The target, a DSBA-like thioredoxin domain-containing protein from Streptomyces: MDDAASRPVLDYWCELQCPDCHKAQHDLDVLRERYGERLEIRLRHFPLEKHKHAYAAAQAAEEAYEQGKGDEFAAAVLERHSELASRGEALLLDVARELGLDAEEFETALIDGRHLLMVDADQAEGKAIGVTGTPTYVIAGRRLDGGKSQEGLREQIEEIADGLLEGGRN

The starting design, a 79-residue minibinder: QFSEIEERLYELLKYNSKFRRQFRPLLDVYENNGGEDNEAFKKYVRAFAKQSKRYLDEDVDDIDFEKLFKKFVKEYEKQ

This is the structural model for those sequences.
């Protein structure tokens, strides 16, 4: 029987204008389907300075998580990451409406700064542990860099997760 | 000493990992300014206040969150 405080956590540092984070979505979907609640998968924000709208998109994703559709929001924005680059906040609002989020609360959250601290905290932690690009995965203290190639990374994550689940459940 | 609302917020800080994540960056900003309030600290305290209102689902407009943060630092460091 799993205790939420003891289950493995996969952190992934990501930003929503990044094409490599878009490529990573399939593997994240496979991991979600395989492990369900046995593996906590947490999006950690790492807005890259070269991407004009990444910071706003990170705040928007935090609001979508508060409303219970954060993974869906992040995936939808990443699917349209080129459109994010040109449309910015307008795309974020469109995606929120398409997902049925509370649009007034969402729009307020984009301007009142309620998510700034969380986005900045994720970025600072990423930098402190050596994240330099996105996506970057951390599980069981192991950093796996996915910015150049994602071949074999899901399998490595699975191997680590399986080991943690076996060792914690014997 | 904590009021009832302040106690509820302190319990969030202790037991809600997402709410707690805000504390370290806010503390870092405060300490990097020699323990003095500045625009960055005030900006993050406003973010903290907005999230506090949401997690409590109550009006917290009469709470001095800068003062509350300093109380939390003292209490949290005892543990």
């Amino acid at each position: 029987m799993d205790d939420a405080a003891s289950r493995p956590v996969l952190d992934y540092w990501c930003e929503l204008q990044c094409p490599d984070c878009h490529k990573a979505q399939h593997d994240l979907d496979v991991l979600r389907e395989r492990y369900g609640e046995r593996l906590e998968i947490r999006l950690r924000h790492f807005p890259l300075e070269k991407h004009k709208h990444a910071y706003a998109a990170a705040q928007a994703a935090e609001e979508a998580y508060e409303q219970g559709k954060g993974d869906e929001f992040a995936a939808a924005v990443l699917e349209r990451h080129s459109e994010l680059a040109s449309r910015g906040e307008a795309l974020l609002l469109d995606v929120a409406r398409e997902l049925g989020l509370d649009a007034e609360e969402f729009e307020t959250a984009l301007i009142d700064g309620r998510h700034l601290l969380m986005v900045d905290a994720d970025q600072a932690e990423g930098k402190a542990i050596g994240v330099t690009g996105t996506p970057t995965y951390v599980i069981a203290g192991r950093r796996l860099d996915g910015g150049k190639s994602q071949e074999g990374l899901r399998e490595q994550i699975e191997e680590i997760a399986d080991g943690l689940l076996e060792g914690g459940r014997n | 000493q904590f009021s009832e609302i302040e106690e509820r917020l302190y319990e969030l800080l202790k037991y809600n990992s997402k709410f707690r994540r805000q504390f370290r960056p806010l503390l870092d900003v405060y300490e990097n300014n020699g323990g003095e309030d500045n625009e960055a600290f005030k900006k993050y305290v406003r973010a903290f206040a907005k999230q506090s209102k949401r997690y409590l689902d109550e009006d917290v407009d009469d709470i001095d969150f800068e003062k509350l943060f300093k109380k939390f630092v003292k209490e949290y460091e005892k543990q």

The site centered on a target helix presenting Leu116, Leu117, Met118 and Ala121 beside the acidic Asp120, Asp122 and Glu125. A loop carrying Arg114 led into it, with the target's Glu62 and Glu66 nearby. The binder met this surface with its second helix (Lys18, Arg21, Gln22, Pro25) and its third (Lys43, Tyr44, Ala47, Lys50, Arg54). All structures and outcomes here came from computation, and none was measured in the lab.

The first trial, Y44M with Y55R, scored far below the starting design, which served as the initial baseline. Binder Tyr44 had rested against the target's Leu116 and Leu117 and hydrogen-bonded to Asp120, while binder Tyr55 only grazed target Glu66. The variant could not be placed reliably. Methionine lacks both the ring and the hydroxyl, a plausible cause, though Y55R may have contributed.

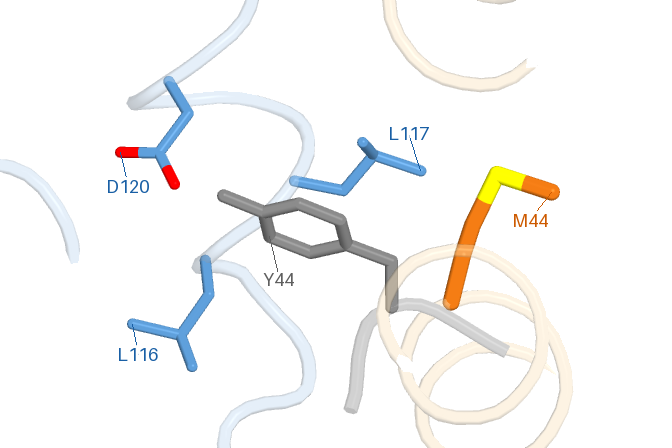
Y44M overlaid on the baseline pose near target Leu116, Leu117 and Asp120, with the old side chain gray, the new one orange and target residues blue. These views use one predicted model apiece and draw its polar contacts as dashes; the description keeps to bonds found in a majority of the models.

R21K with K50R was predicted to be very damaging. Binder Arg21 had formed a salt bridge with target Asp122 and leaned on Met118, and binder Lys50 had lain against the target's Asp112 and Arg114. Both edits preserved charge, yet no dependable pose emerged, suggesting that side-chain shape or reach mattered too.

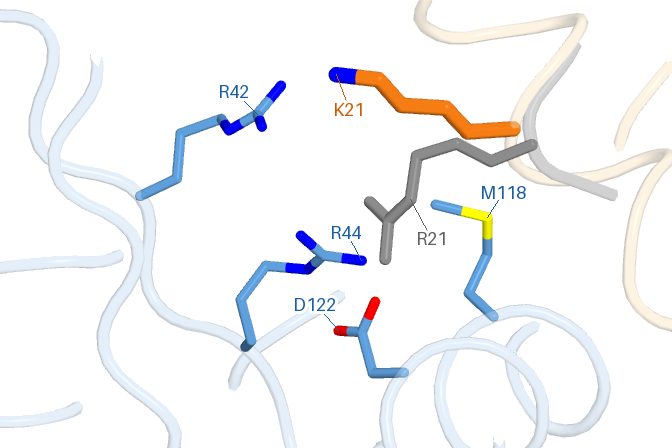
R21K on the baseline pose, with target Arg42, Arg44, Met118 and Asp122.

K50R alone was computed to be strongly unfavorable, so this edit was enough to leave the docking uncertain. Arginine's broad, charged tip may have fitted poorly next to the target's own Arg114.

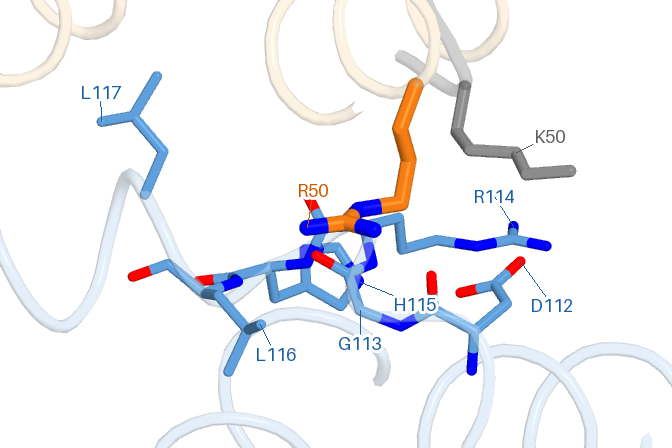
K50R on the baseline pose, beside target Asp112 through Leu117.

Next came R21L, P25I and Q51L, which together scored below the baseline. Binder Pro25 had touched the target's Leu117 and Ala121, while binder Gln51 skirted Glu66, Arg114 and His115. Leucine at 21 could not keep the bridge to target Asp122, but without a trustworthy pose the three effects could not be separated.

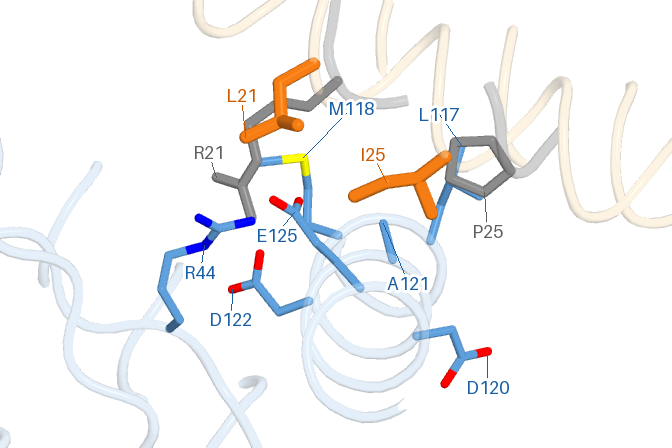
R21L and P25I on the baseline pose, near target Leu117, Met118, Ala121 and Asp122.

R21M by itself was predicted to be very harmful. Methionine offered a long chain to set against target Met118 but no charge for Asp122, and the binder's placement became unclear. This baseline probably depended on that salt bridge.

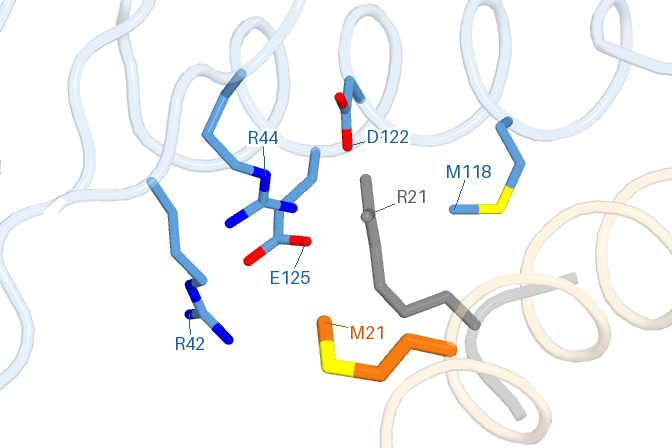
R21M on the baseline pose, facing target Arg44, Met118, Asp122 and Glu125.

The pair R21H and P25K scored far below the baseline and gave no convincing complex. Histidine, short and mostly neutral, was an unlikely substitute in the bridge to target Asp122, and lysine brought a charge toward the target's nonpolar Leu117 and Ala121. Either could have been responsible.

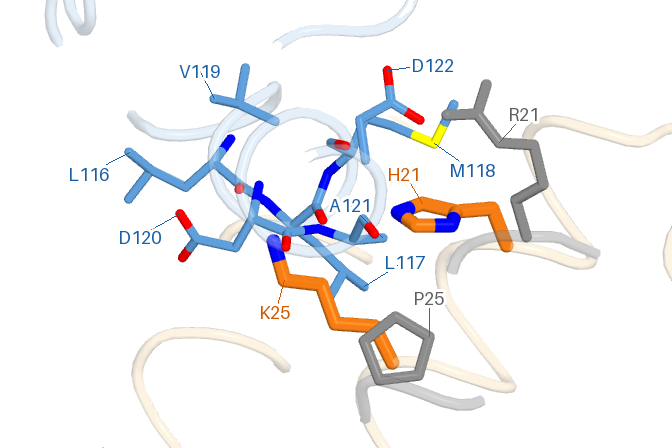
R21H and P25K on the baseline pose, along target Leu116 through Asp122.

A47Q, Q51D and Y55R, all in the third helix, were computed to be highly unfavorable. Binder Ala47 had sat against target Arg114, whereas the other two positions made only glancing contact. No reliable arrangement was found. Glutamine may have been too large at 47, or aspartate at 51 may have been repelled by target Glu66.

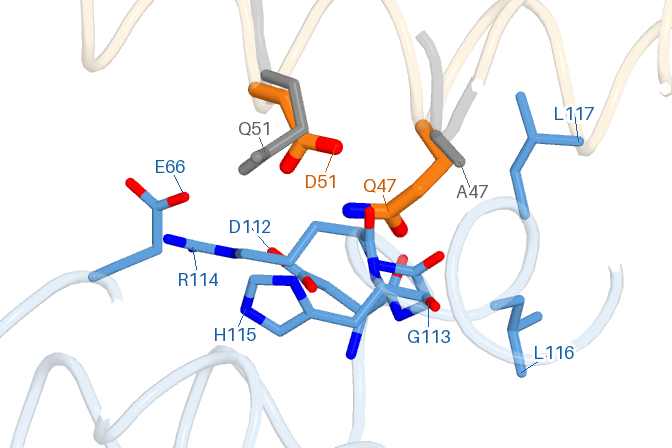
A47Q and Q51D on the baseline pose, with target Glu66, Arg114, His115 and Leu117.

K50H was predicted to be advantageous and became the new baseline. Histidine lay against the target's Asp112 and Arg114 just as lysine had. Elsewhere, binder Tyr44 lost contact with target Leu116, and binder Arg21 came near the like-charged target Arg42, so the contacts did not explain the gain. One reading that also fitted K50R was that a compact, largely neutral side chain made a better neighbor for target Arg114.

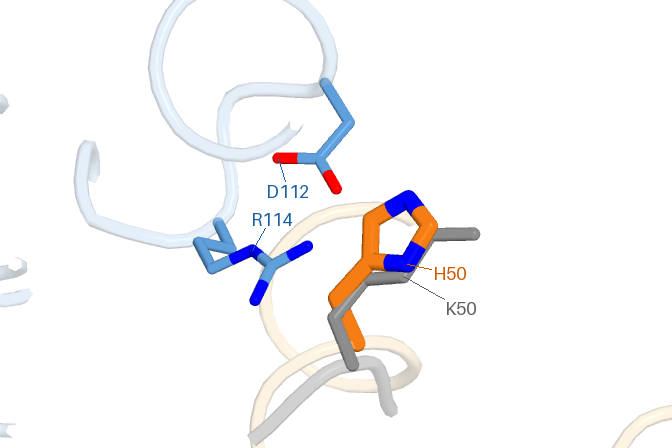
K50H beside target Asp112 and Arg114.

With His50 in place, A47S and R54K scored below the baseline. Serine kept alanine's contacts with target Arg114 and Leu117 and added hydrogen bonds to their backbone. Lysine at 54 exchanged arginine's salt bridges with target Glu63 and Glu105 for one with Glu66. Among other rearrangements, binder Arg21 came off target Met118, and binder His50 left target Asp112 and bonded to Glu66.

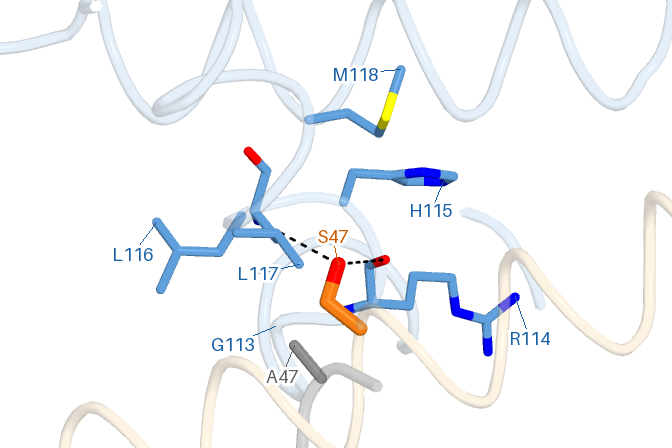
A47S, from the variant also carrying R54K, against target Gly113 through Met118.

On its own, A47S was computed to be unfavorable. The same backbone hydrogen bonds appeared, and the same contacts with target Met118 and Asp112 vanished, so those changes did not require R54K. The new bonds apparently failed to pay for the packing lost elsewhere.

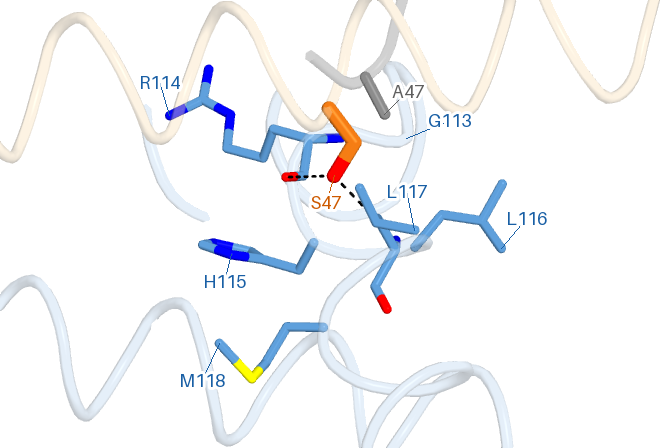
A47S alone, with target Gly113 through Met118.

The trial of R20Y, Q22F and Q51L was predicted to be severely damaging. Binder Arg20 had had no consistent partner, while Gln22 had lain on the target's Leu117 and Met118, and Gln51 on its Arg114. The variant's position was too uncertain for its contacts to explain the drop.

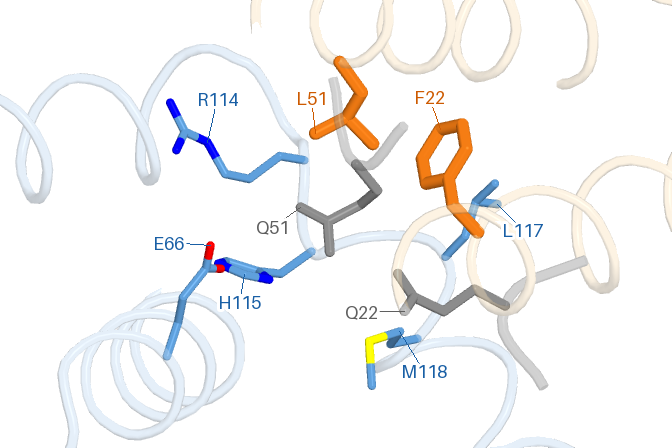
Q22F and Q51L near target Glu66, Arg114, Leu117 and Met118.

A47G with R54P scored far below the baseline, with no well-defined pose. The edits removed the methyl group that had touched target Arg114 and Leu117, and the charge that had paired with target Glu63 and Glu105. Glycine and proline also tend to destabilize helices, so the third helix itself may have suffered.

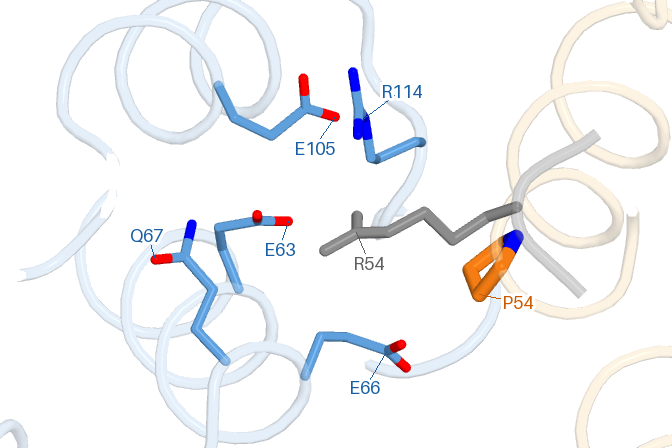
R54P on the baseline pose, near target Glu63, Glu66, Glu105 and Arg114.

Q22F, A47S and Q51L were predicted to be helpful, and all three joined His50 in the baseline. Binder Phe22 kept glutamine's contacts with target Leu117 and Met118 and also reached Ala121. Binder Leu51 lay on target Leu117 instead of Arg114, and Ser47 hydrogen-bonded to the target backbone at Arg114, Leu116 and Leu117. The whole binder moved, with its Lys18 leaving target Glu62 and Met118 and its Arg21 meeting target Ala121. Since A47S had lost alone, and the other two had lost alongside R20Y, the gain may have come from jointly enclosing target Leu117, though no edit could be singled out.

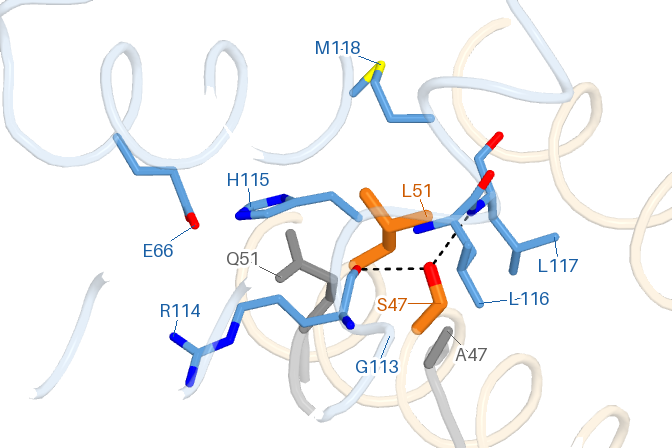
A47S and Q51L with target Glu66 and Gly113 through Met118.

P25I was then computed to be strongly unfavorable. Proline had touched the target's Asp120 and Ala121, whereas isoleucine touched Leu117 and Ala121, and the binder shifted again. Its Lys18 paired with target Glu62 and Glu66, its Arg21 and Phe22 lost target Ala121, and its Lys43 lost a backbone hydrogen bond to target Ile111. The larger, branched side chain seemed to displace its neighbors from Ala121.

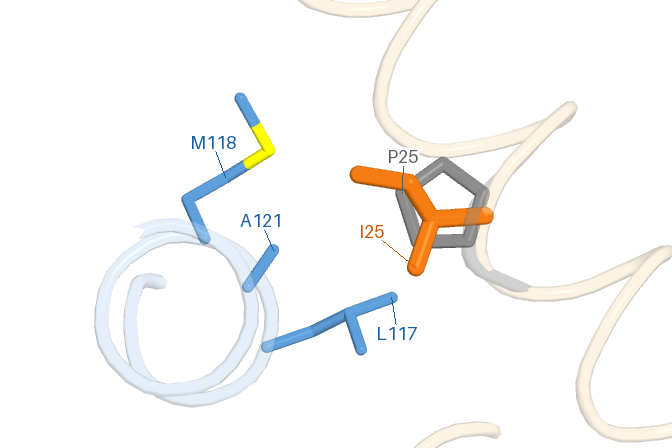
P25I with the previous binder overlaid on the new pose, near target Leu117, Met118 and Ala121.

Together, F22L, K43N and S47D were predicted to be very harmful, and no credible docking resulted. Leucine offered less surface for the target's Leu117, Met118 and Ala121, and asparagine may have fallen short of its Ile111 and Leu116. Aspartate put a charge where serine had fitted closely against the target backbone. Any of these could have caused the loss.

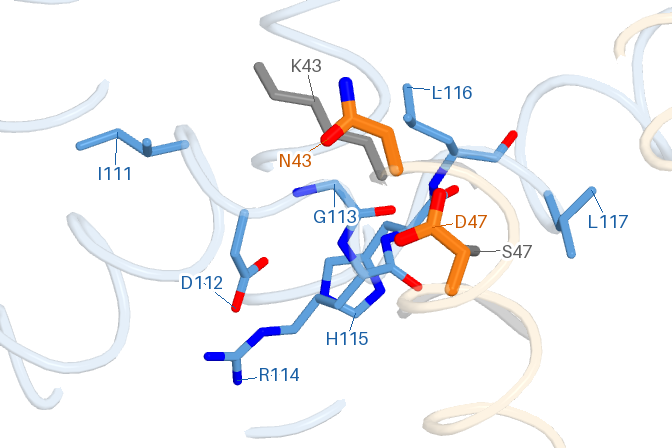
S47D and K43N on the baseline pose, along target Ile111 through Leu117.

P25L, L26Q and R54W scored far below the baseline. Binder Pro25 had contacted target Asp120 and Ala121, Leu26 had covered target Leu117, and Arg54 had paired with target Glu66. The new placement was unresolved, leaving crowding at 25, polarity at 26 and the missing salt bridge as possible explanations.

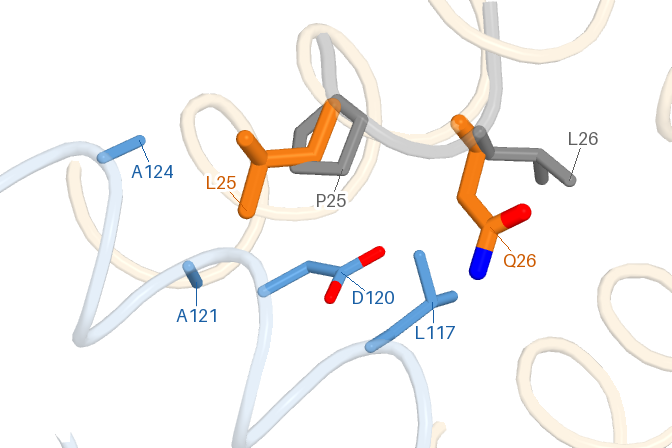
P25L and L26Q on the baseline pose, with target Leu117, Asp120, Ala121 and Ala124.

R21L with P25I was computed to be highly favorable, and both were kept. Binder Leu21 rested on target Ala121 and Glu125, giving up arginine's salt bridges to Asp122 and Glu125 but also its proximity to target Arg44. Binder Ile25 added target Leu117 to proline's contacts, although binder Leu26 lost it. Binder Lys18, now itself near target Arg44, took over the bridge to Asp122. P25I alone had scored far below this same baseline, so R21L made the difference, perhaps by making room for Ile25 and Lys18. The pair had also lost on the starting design, with Q51L, which suggested that it needed some of Phe22, Ser47 and His50.

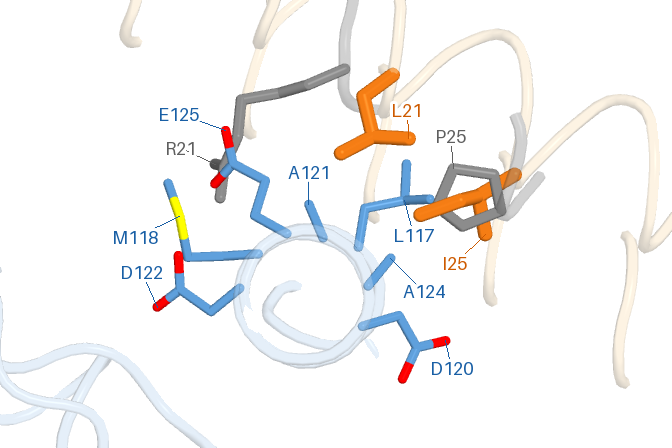
R21L and P25I against target Leu117, Asp120, Ala121, Asp122 and Glu125.

That design was the best overall and scored far above the start, carrying R21L, Q22F, P25I, A47S, K50H and Q51L: QFSEIEERLYELLKYNSKFRLFFRILLDVYENNGGEDNEAFKKYVRSFAHLSKRYLDEDVDDIDFEKLFKKFVKEYEKQ

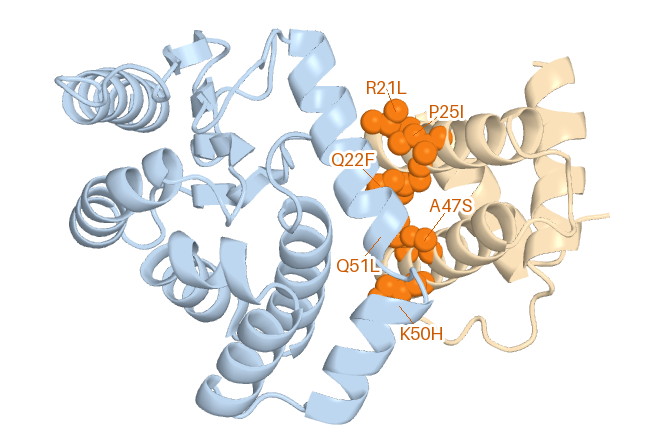
The final complex, with the target pale blue, the binder pale orange and the side chains that differ from the start as orange spheres.

For this target, the predictions favored a nonpolar center built around its Leu117 and Ala121. The binder's Phe22, Ile25, Tyr44, Phe48 and Leu51 surrounded the former, and its Leu21, Phe22 and Ile25 covered the latter. Hydrogen bonds bordered that center: binder Tyr44 reached target Tyr55 and Asp120, a small serine at 47 met the backbone around target Arg114, and binder Lys43 and Arg46 held the backbone of target Ile111 and Asp112. At 50, next to target Arg114 and Glu66, histidine was preferred to lysine or arginine. Positive side chains suited the acidic ends of the site, with binder Lys18 facing target Asp122 and Glu125, and binder Arg54 facing target Glu62 and Glu66.

The predictions argued against arginine at 50, and against removing the charge at 21 unless another residue could pair with target Asp122. Less firmly, because those edits came in groups, they disfavored bulk or negative charge at 47, a charge at 25, replacing binder Tyr44, and glycine or proline in the third helix. Serine at 47 and isoleucine at 25 were favored only together with neighboring edits, as each scored below its baseline when introduced alone.